# A helical minibinder against an Alteromonadales DNA repair methyltransferase

The target was methylated-DNA--[protein]-cysteine S-methyltransferase from Alteromonadales, a protein that removes alkyl groups from damaged DNA.

Target sequence: MTETETGSVPSKIERIWQVCQLIPEGRVVSYGQLADLAGLPGRARLAGTALKSTPKELTLPWHRVITASGKLAFAPGSEQFELQQLRLRQEGVLVNNGRVKMREFAWQPDLAELLWQLPY

Starting sequence of the 71-residue minibinder: SDDEKAIFYRALLELGDKFERIGGEALVKAAKGFSEEEKKALRVLFSFNSREQQRRMKKAAREYYERLKRQ

Predicted complex (target, then binder):
Amino acid sequence: MTETETGSVPSKIERIWQVCQLIPEGRVVSYGQLADLAGLPGRARLAGTALKSTPKELTLPWHRVITASGKLAFAPGSEQFELQQLRLRQEGVLVNNGRVKMREFAWQPDLAELLWQLPY
Amino acid sequence: SDDEKAIFYRALLELGDKFERIGGEALVKAAKGFSEEEKKALRVLFSFNSREQQRRMKKAAREYYERLKRQ
């Protein structure tokens, strides 16, 4: 099976970026869910790597990606933690002691709509 | 548009079966004259190319049509 050599097929990293851009305001996903929705089940670490390697020209709502338990991924008090918390709160997501109630705020996309919305 | 979506989801179902049988490279060679929606379906099949992923995509496409009938 070919991945990047089929021409218009995006790389694994690009697929993660593309799904990340579709996360709605006010919703969150885990790194594992992000990878799964990008066609890469079990690749939560790759999703983290992809977000760290985002080109400066590309703006992603990285703040909407958190751990599966609902905790923000950065150390409390760090710049990244404070920024993520601020942006989530601005979107109406409740963040208490660095935690988000995933039952309430997790994105539950319609897979059919997601496949249509991807920019392939 | 709903027409474009219908073409895309039908293509996912039909090309998905062919993708499994003859492989993606053969389908690309046969893709002359495909609509933009059919080409998109092929690109999606290349991106989600395991049997399990394609099964999930085909299920999602069928469920879209079922929901459309109920509306």

The site on the target comprised the N-terminal loop from Thr4 to Val9, helical Arg15, a stretch around Asp36 to Gly39, and the helix bearing Asp110 to Trp116 with its tail ending at Tyr120. All structures and binding changes were computed, and none was confirmed by experiment. Each step made one or more swaps in the binder and was compared with the working design, the best variant up to that point.

## Helix 3 and the adjoining loop

Step 1, p.Asn49Tyr, altered a loop residue that had no consistent contact with the target. Predicted binding was greatly reduced, and the variant could not be placed reliably. Lost contacts could not explain this, although the loop may have needed a backbone conformation that asparagine adopts more easily.

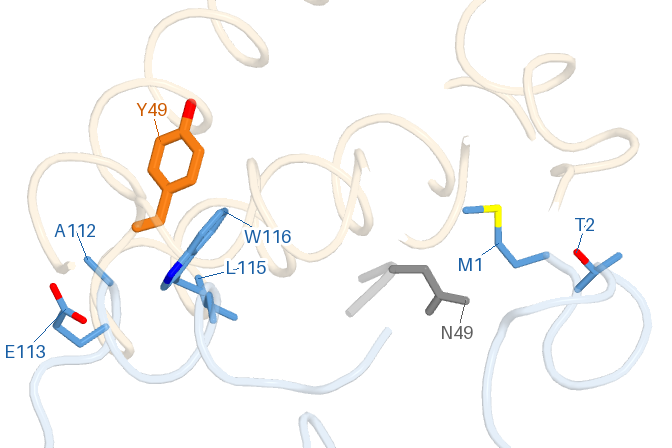
The p.Asn49Tyr variant is laid onto the earlier pose, with the old side chain gray, the new one orange and target residues, including Leu115 and Trp116, blue. Throughout, dashed lines are the polar contacts of just the one model drawn; some don't hold up in repeat predictions, and the text doesn't count them.

Step 2 was p.Val44Lys + p.Phe46Leu + p.Ser47Val. Val44 had rested on target Tyr120, Phe46 on target Thr6 and Val9, and Ser47 on target Tyr120 and Arg15, hydrogen-bonding to the latter through its backbone. The variant came out far behind in the prediction, with no dependable bound arrangement. Burying a charge at position 44 was a plausible cause, but no swap was isolated.

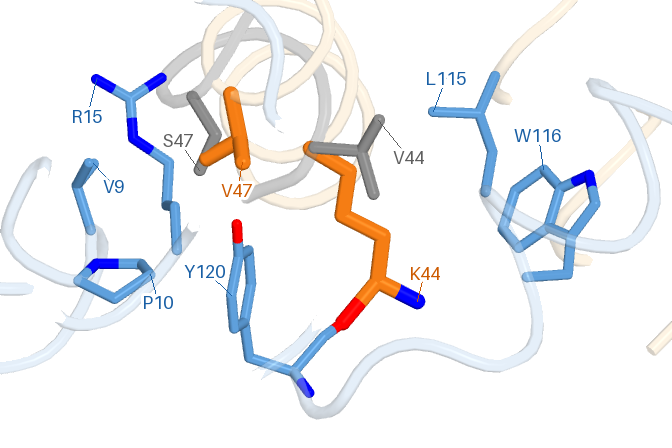
The swaps p.Ser47Val + p.Val44Lys appear with target Val9, Arg15 and Tyr120.

In step 3, p.Phe46Leu + p.Met57Ile changed the ring lying on target Thr6 and Val9 and a helix 4 methionine touching target Leu115. Predicted binding was improved, and this became the working design. Leu46 met target Gly7 and Val9, Ile57 stayed on Leu115, and binder Val28 and Ala31 reached target Gly7 and Thr6, respectively. Either a better-seated target loop or the more rigid isoleucine could have helped.

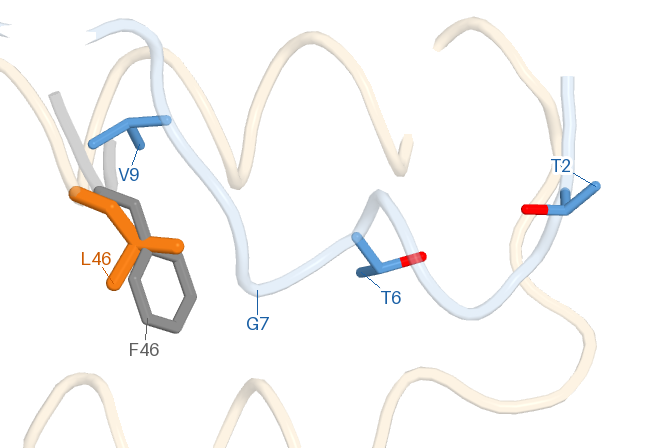
The swap p.Phe46Leu is shown with target Thr6, Gly7 and Val9.

Step 4, p.Ser47Trp, enlarged the residue beside target Arg15 and Tyr120. It was predicted to stabilize the complex and was carried forward. Trp47 lay against target Val9, Lys12, Arg15 and Tyr120 and hydrogen-bonded to the backbone of target Ala38, while binder Tyr64 gained a hydrogen bond to target Glu113. The broader coverage probably outweighed some lost packing along the target's N-terminal loop.

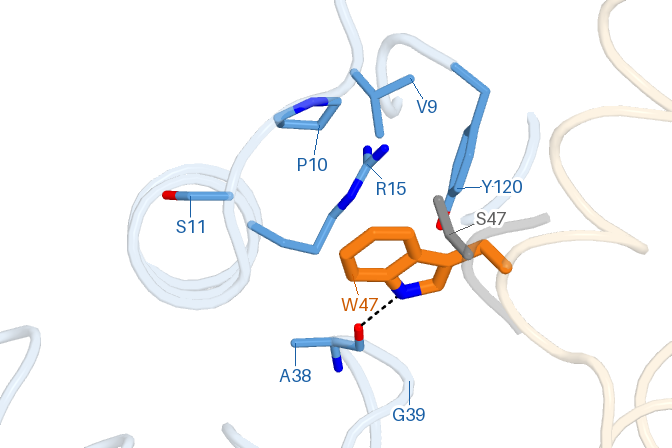
Target Val9, Arg15, Ala38 and Tyr120 are drawn around p.Ser47Trp.

## The target's two ends

Step 5, p.Lys40Trp, replaced a lysine that lay along target Trp116 and hydrogen-bonded to the target backbone at Trp116 and Leu118. Predicted binding was sharply reduced. The tryptophan leaned on target Tyr120 and made neither bond, suggesting that ring packing was a poor substitute for an ammonium group among backbone carbonyls.

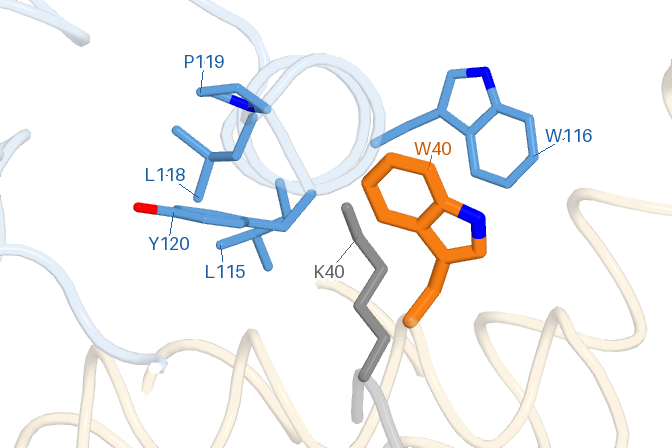
The swap p.Lys40Trp appears with target Trp116, Leu118 and Tyr120.

In step 6, p.Val28Ile extended a helix 2 residue that had no stable target partner in the working design. Predicted binding was essentially unchanged, and valine stayed. Ile28 only grazed target Met1 and Thr2, which were probably too mobile to offer useful packing.

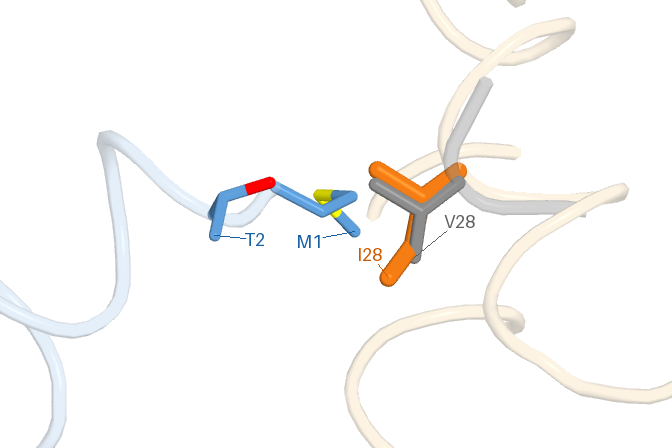
Target Met1 and Thr2 are shown with p.Val28Ile.

Step 7, p.Lys40Ile, exchanged the lysine bonded to target Trp116 and Leu118 for a branched hydrocarbon. It was predicted to destabilize the complex severely. Ile40 touched target Met1 instead, and its inability to donate side-chain hydrogen bonds likely accounted for the loss.

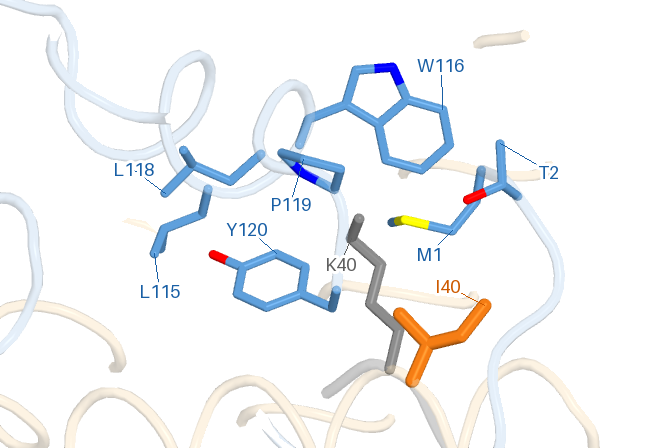
The swap p.Lys40Ile is drawn with target Met1, Trp116 and Leu118.

Step 8, p.Lys32Arg, concerned a loop residue without lasting target contact. The variant came out about level in the prediction and was not adopted. Arginine preserved the charge and likewise found no partner, as would be expected outside the interface.

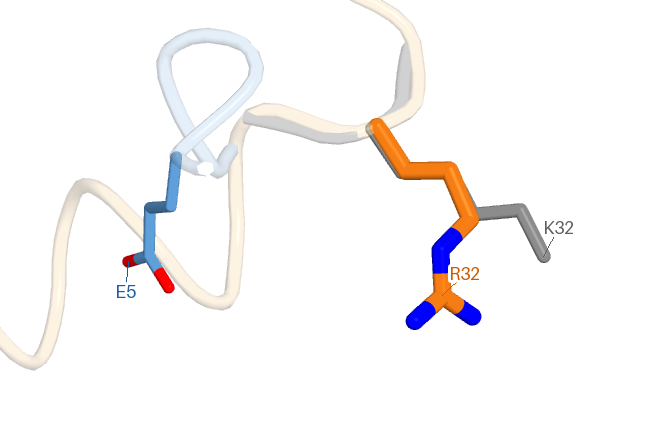
Target Glu5 is shown with p.Lys32Arg.

## The surface around target Tyr120

Step 9 combined p.Asp3Glu + p.Trp47Val + p.Tyr64Ala. Asp3 had no regular partner, Trp47 touched target Val9, Lys12, Arg15, Ala38 and Tyr120, and Tyr64 rested on target Ala112 while bonding to target Glu113. The combination came out ahead in the prediction and became the working design.

Glu3 remained free, Ala64 only brushed Ala112, and Val47 retained the packing on Val9, Arg15 and Tyr120. Binder Val28, Arg43 and Val44 gained contacts with target Gly7, Val9 and Leu115, respectively. Smaller side chains may have let the binder settle more closely, though no single swap could be credited. Valine at 47 was evidently tolerated here, despite its presence in step 2.

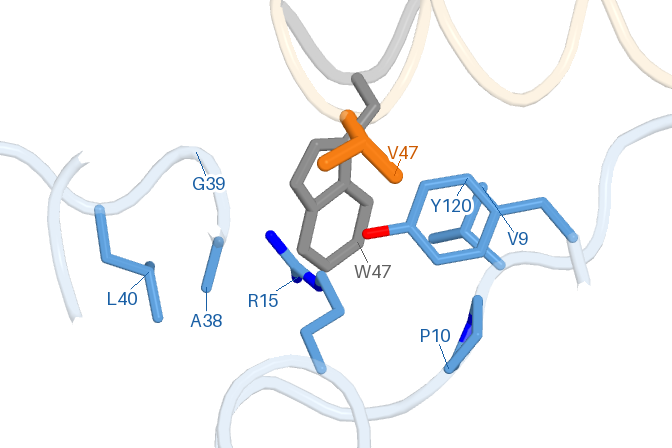
The swap p.Trp47Val appears with target Val9, Arg15 and Tyr120.

In step 10, p.Ala41Leu + p.Val44Lys changed an alanine with no settled contact and the valine now touching target Leu115. Predicted binding was reduced. Leu41 found no partner, whereas Lys44 reached target Leu115 and Tyr120 and bonded to the backbone of target Leu118. Binder Lys40 lost its bond to target Trp116, so the two lysines may have competed for neighboring carbonyls.

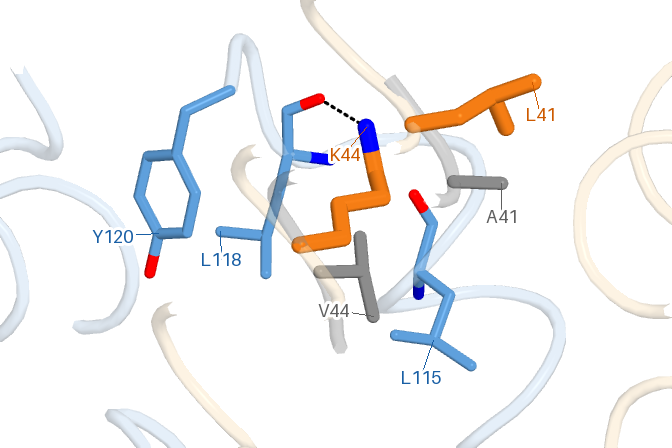
Target Leu115, Leu118 and Tyr120 accompany p.Val44Lys + p.Ala41Leu.

## The target's C-terminal helix and the rim near Thr6

Step 11, p.Phe8Leu + p.Lys39Glu, altered the ring covering target Leu115 and Trp116 and a lysine resting on target Thr6. Predicted binding was about the same, and neither swap was kept. Leu8 held only Trp116, while Glu39 hydrogen-bonded to Thr6. The effects may have been small or may have offset each other.

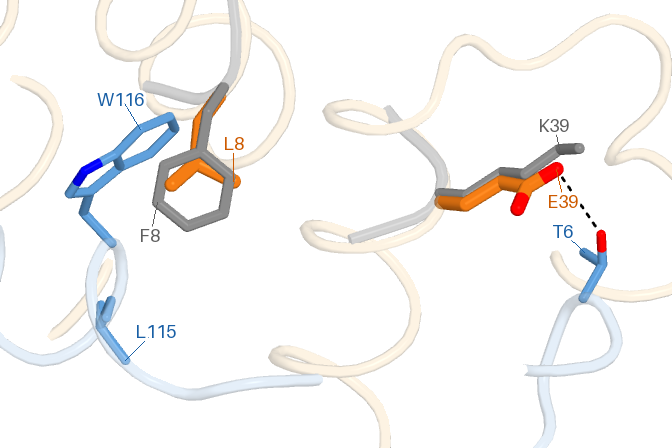
The swaps p.Phe8Leu + p.Lys39Glu are shown with target Thr6, Leu115 and Trp116.

Step 12, p.Lys39Gln, changed only the lysine on target Thr6. It left predicted binding effectively unchanged, so lysine remained. Glutamine also hydrogen-bonded to Thr6, but such a bond at the rim probably offered little over one to water.

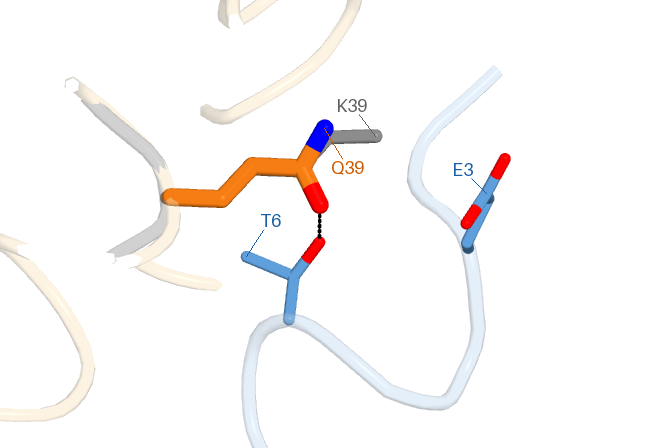
Target Glu3 and Thr6 are drawn with p.Lys39Gln.

Step 13 was p.Lys40Trp + p.Arg56Phe + p.Ile57Leu. Lys40 had bonded to target Trp116 and Leu118, Arg56 had formed a salt bridge with target Asp36, and Ile57 had touched target Leu115. The set was predicted to destabilize the complex greatly. Trp40 lost the Trp116 hydrogen bond, Phe56 merely skimmed target Leu111, and Leu57 stayed on Leu115. Weakening two polar anchors together was the likely cost.

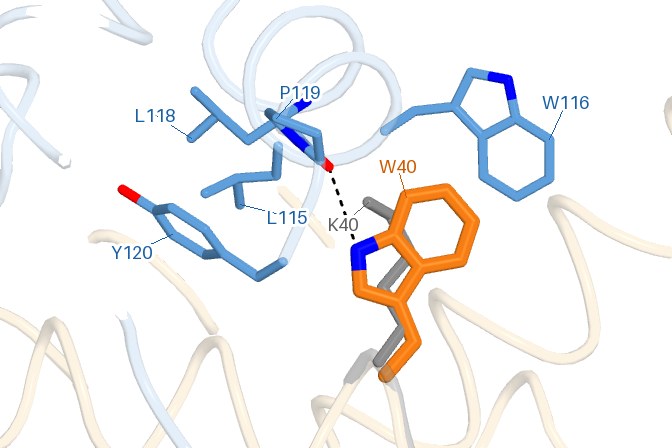
The swap p.Lys40Trp is shown with target Leu115, Trp116 and Leu118.

In step 14, p.Phe8Ala + p.Lys40Asn + p.Leu42Ala shortened the ring on target Leu115 and Trp116, the lysine bonded to the target backbone, and a leucine scarcely reaching target Thr6. The variant came out behind in the prediction. Ala8 kept only Trp116, Asn40 lost both bonds and just brushed target Tyr120, and Ala42 remained marginal. Lost reach at positions 8 and 40 probably mattered most.

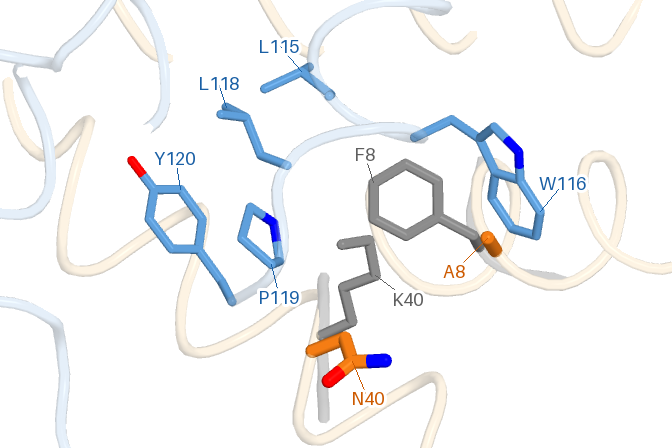
Target Leu115, Trp116 and Tyr120 appear with p.Lys40Asn + p.Phe8Ala.

Step 15, p.Lys5Tyr, replaced a lysine that formed a salt bridge with target Glu113 and lay against target Trp116. Predicted binding was much reduced. Tyr5 made no persistent contact, and the binder shifted, losing its packing on target Gly7 and the bond from its Arg43 to target Tyr120. The lysine had apparently helped to position the whole binder.

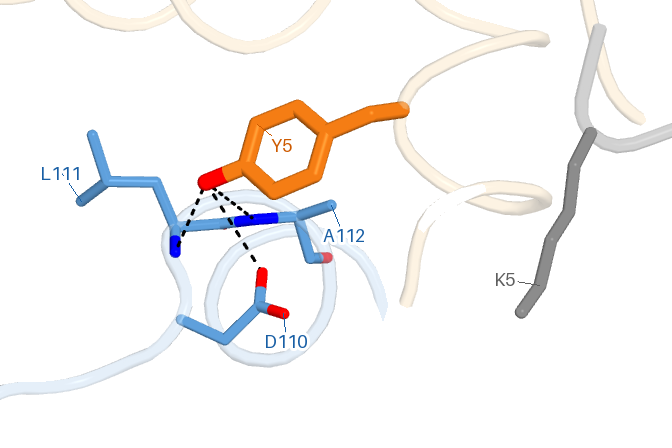
The swap p.Lys5Tyr is shown with target Asp110, Leu111 and Ala112, the old binder laid onto the new pose.

Step 16 applied p.Lys40Trp alone to the current working design, where the lysine still bonded to target Trp116 and Leu118. It was predicted to destabilize the complex. Trp40 packed against target Trp116 and Tyr120 but bonded only to Leu118, consistent with an indole's limited capacity as a donor. The penalty was milder than in step 13, implying that the helix 4 swaps had together added to that loss.

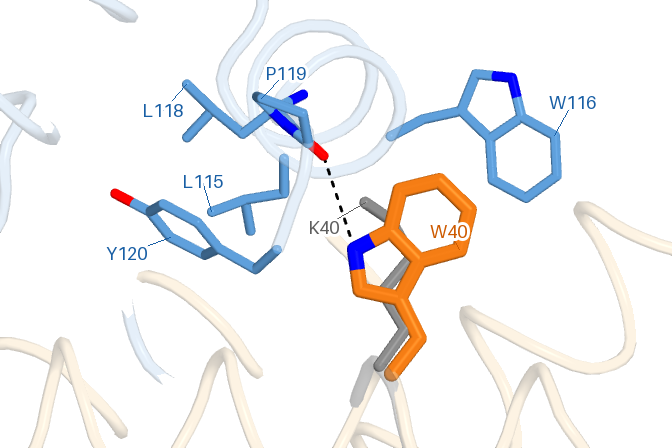
Target Trp116, Leu118 and Tyr120 are drawn with p.Lys40Trp.

Step 17, p.Lys5Ile + p.Phe8Trp + p.Tyr9Phe, changed helix 1, where Lys5 paired with target Glu113, Phe8 covered target Leu115 and Trp116, and Tyr9 bonded to the backbone of target Ala112. This variant fell behind in the prediction. All three new residues still packed against the target helix, but the salt bridge and hydrogen bond were gone, and hydrophobic contact seemingly could not replace them.

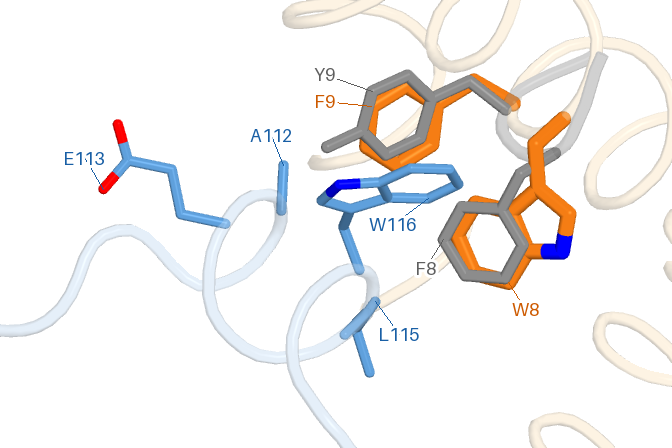
The swaps p.Phe8Trp + p.Tyr9Phe appear with target Ala112, Glu113, Leu115 and Trp116.

In step 18, p.Glu4Asp shortened an acidic residue lying against target Trp116. Predicted binding was practically unchanged, and glutamate was retained. Asp4 preserved both charge and contact, suggesting that the extra length mattered little.

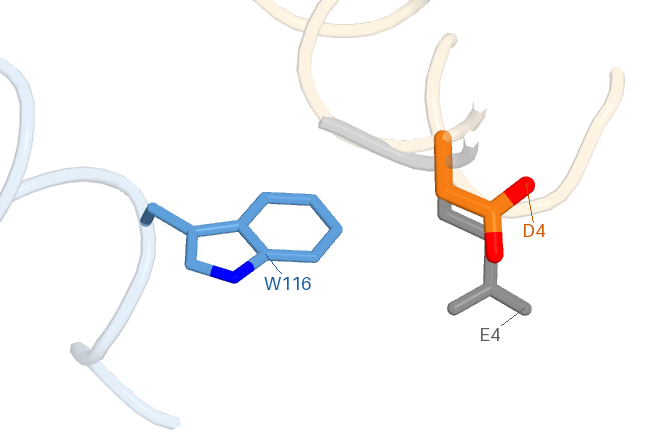
Target Trp116 is shown with p.Glu4Asp.

## The interface as a whole

The best design was that of step 9, which came out far ahead of the start in the prediction and had a confidently modelled interface. It differed from the start by p.Asp3Glu + p.Phe46Leu + p.Ser47Val + p.Met57Ile + p.Tyr64Ala.

Final sequence: SDEEKAIFYRALLELGDKFERIGGEALVKAAKGFSEEEKKALRVLLVFNSREQQRRIKKAAREAYERLKRQ

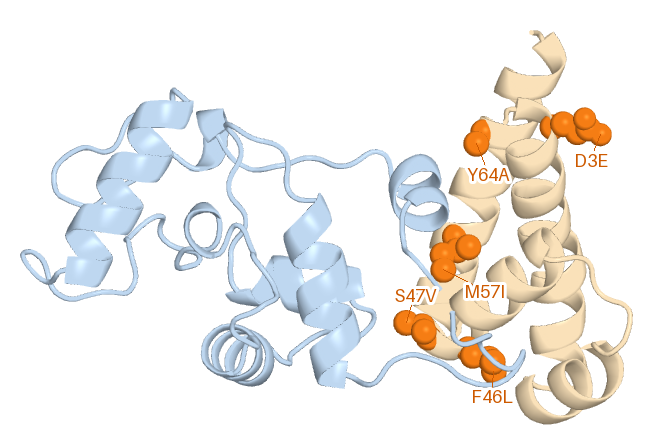
The final complex is shown with the target pale blue, the binder pale orange and the side chains that differ from the start as orange spheres.

The predictions favored hydrophobic packing around target Leu115 and Trp116, held in register by polar anchors. The clearest requirements were binder Lys40, bonding to the target backbone at Trp116 and Leu118, and binder Lys5, pairing with target Glu113. Binder Tyr9 and Arg56 also appeared worth keeping, although they were changed only in combinations. Binder Arg43, Phe48, Ala60 and Arg67 made modelled contacts but were never varied.

For packing, the favored binder used phenylalanine at 8 and aliphatic side chains at 44, 46, 47 and 57. At 47, tryptophan ranked above serine, and valine served in the best combination. The swaps tried at binder positions 4, 28, 32 and 39 made little predicted difference. The predictions argued against replacing either anchoring lysine, putting tyrosine at loop position 49 and, less certainly, introducing a positive charge at 44.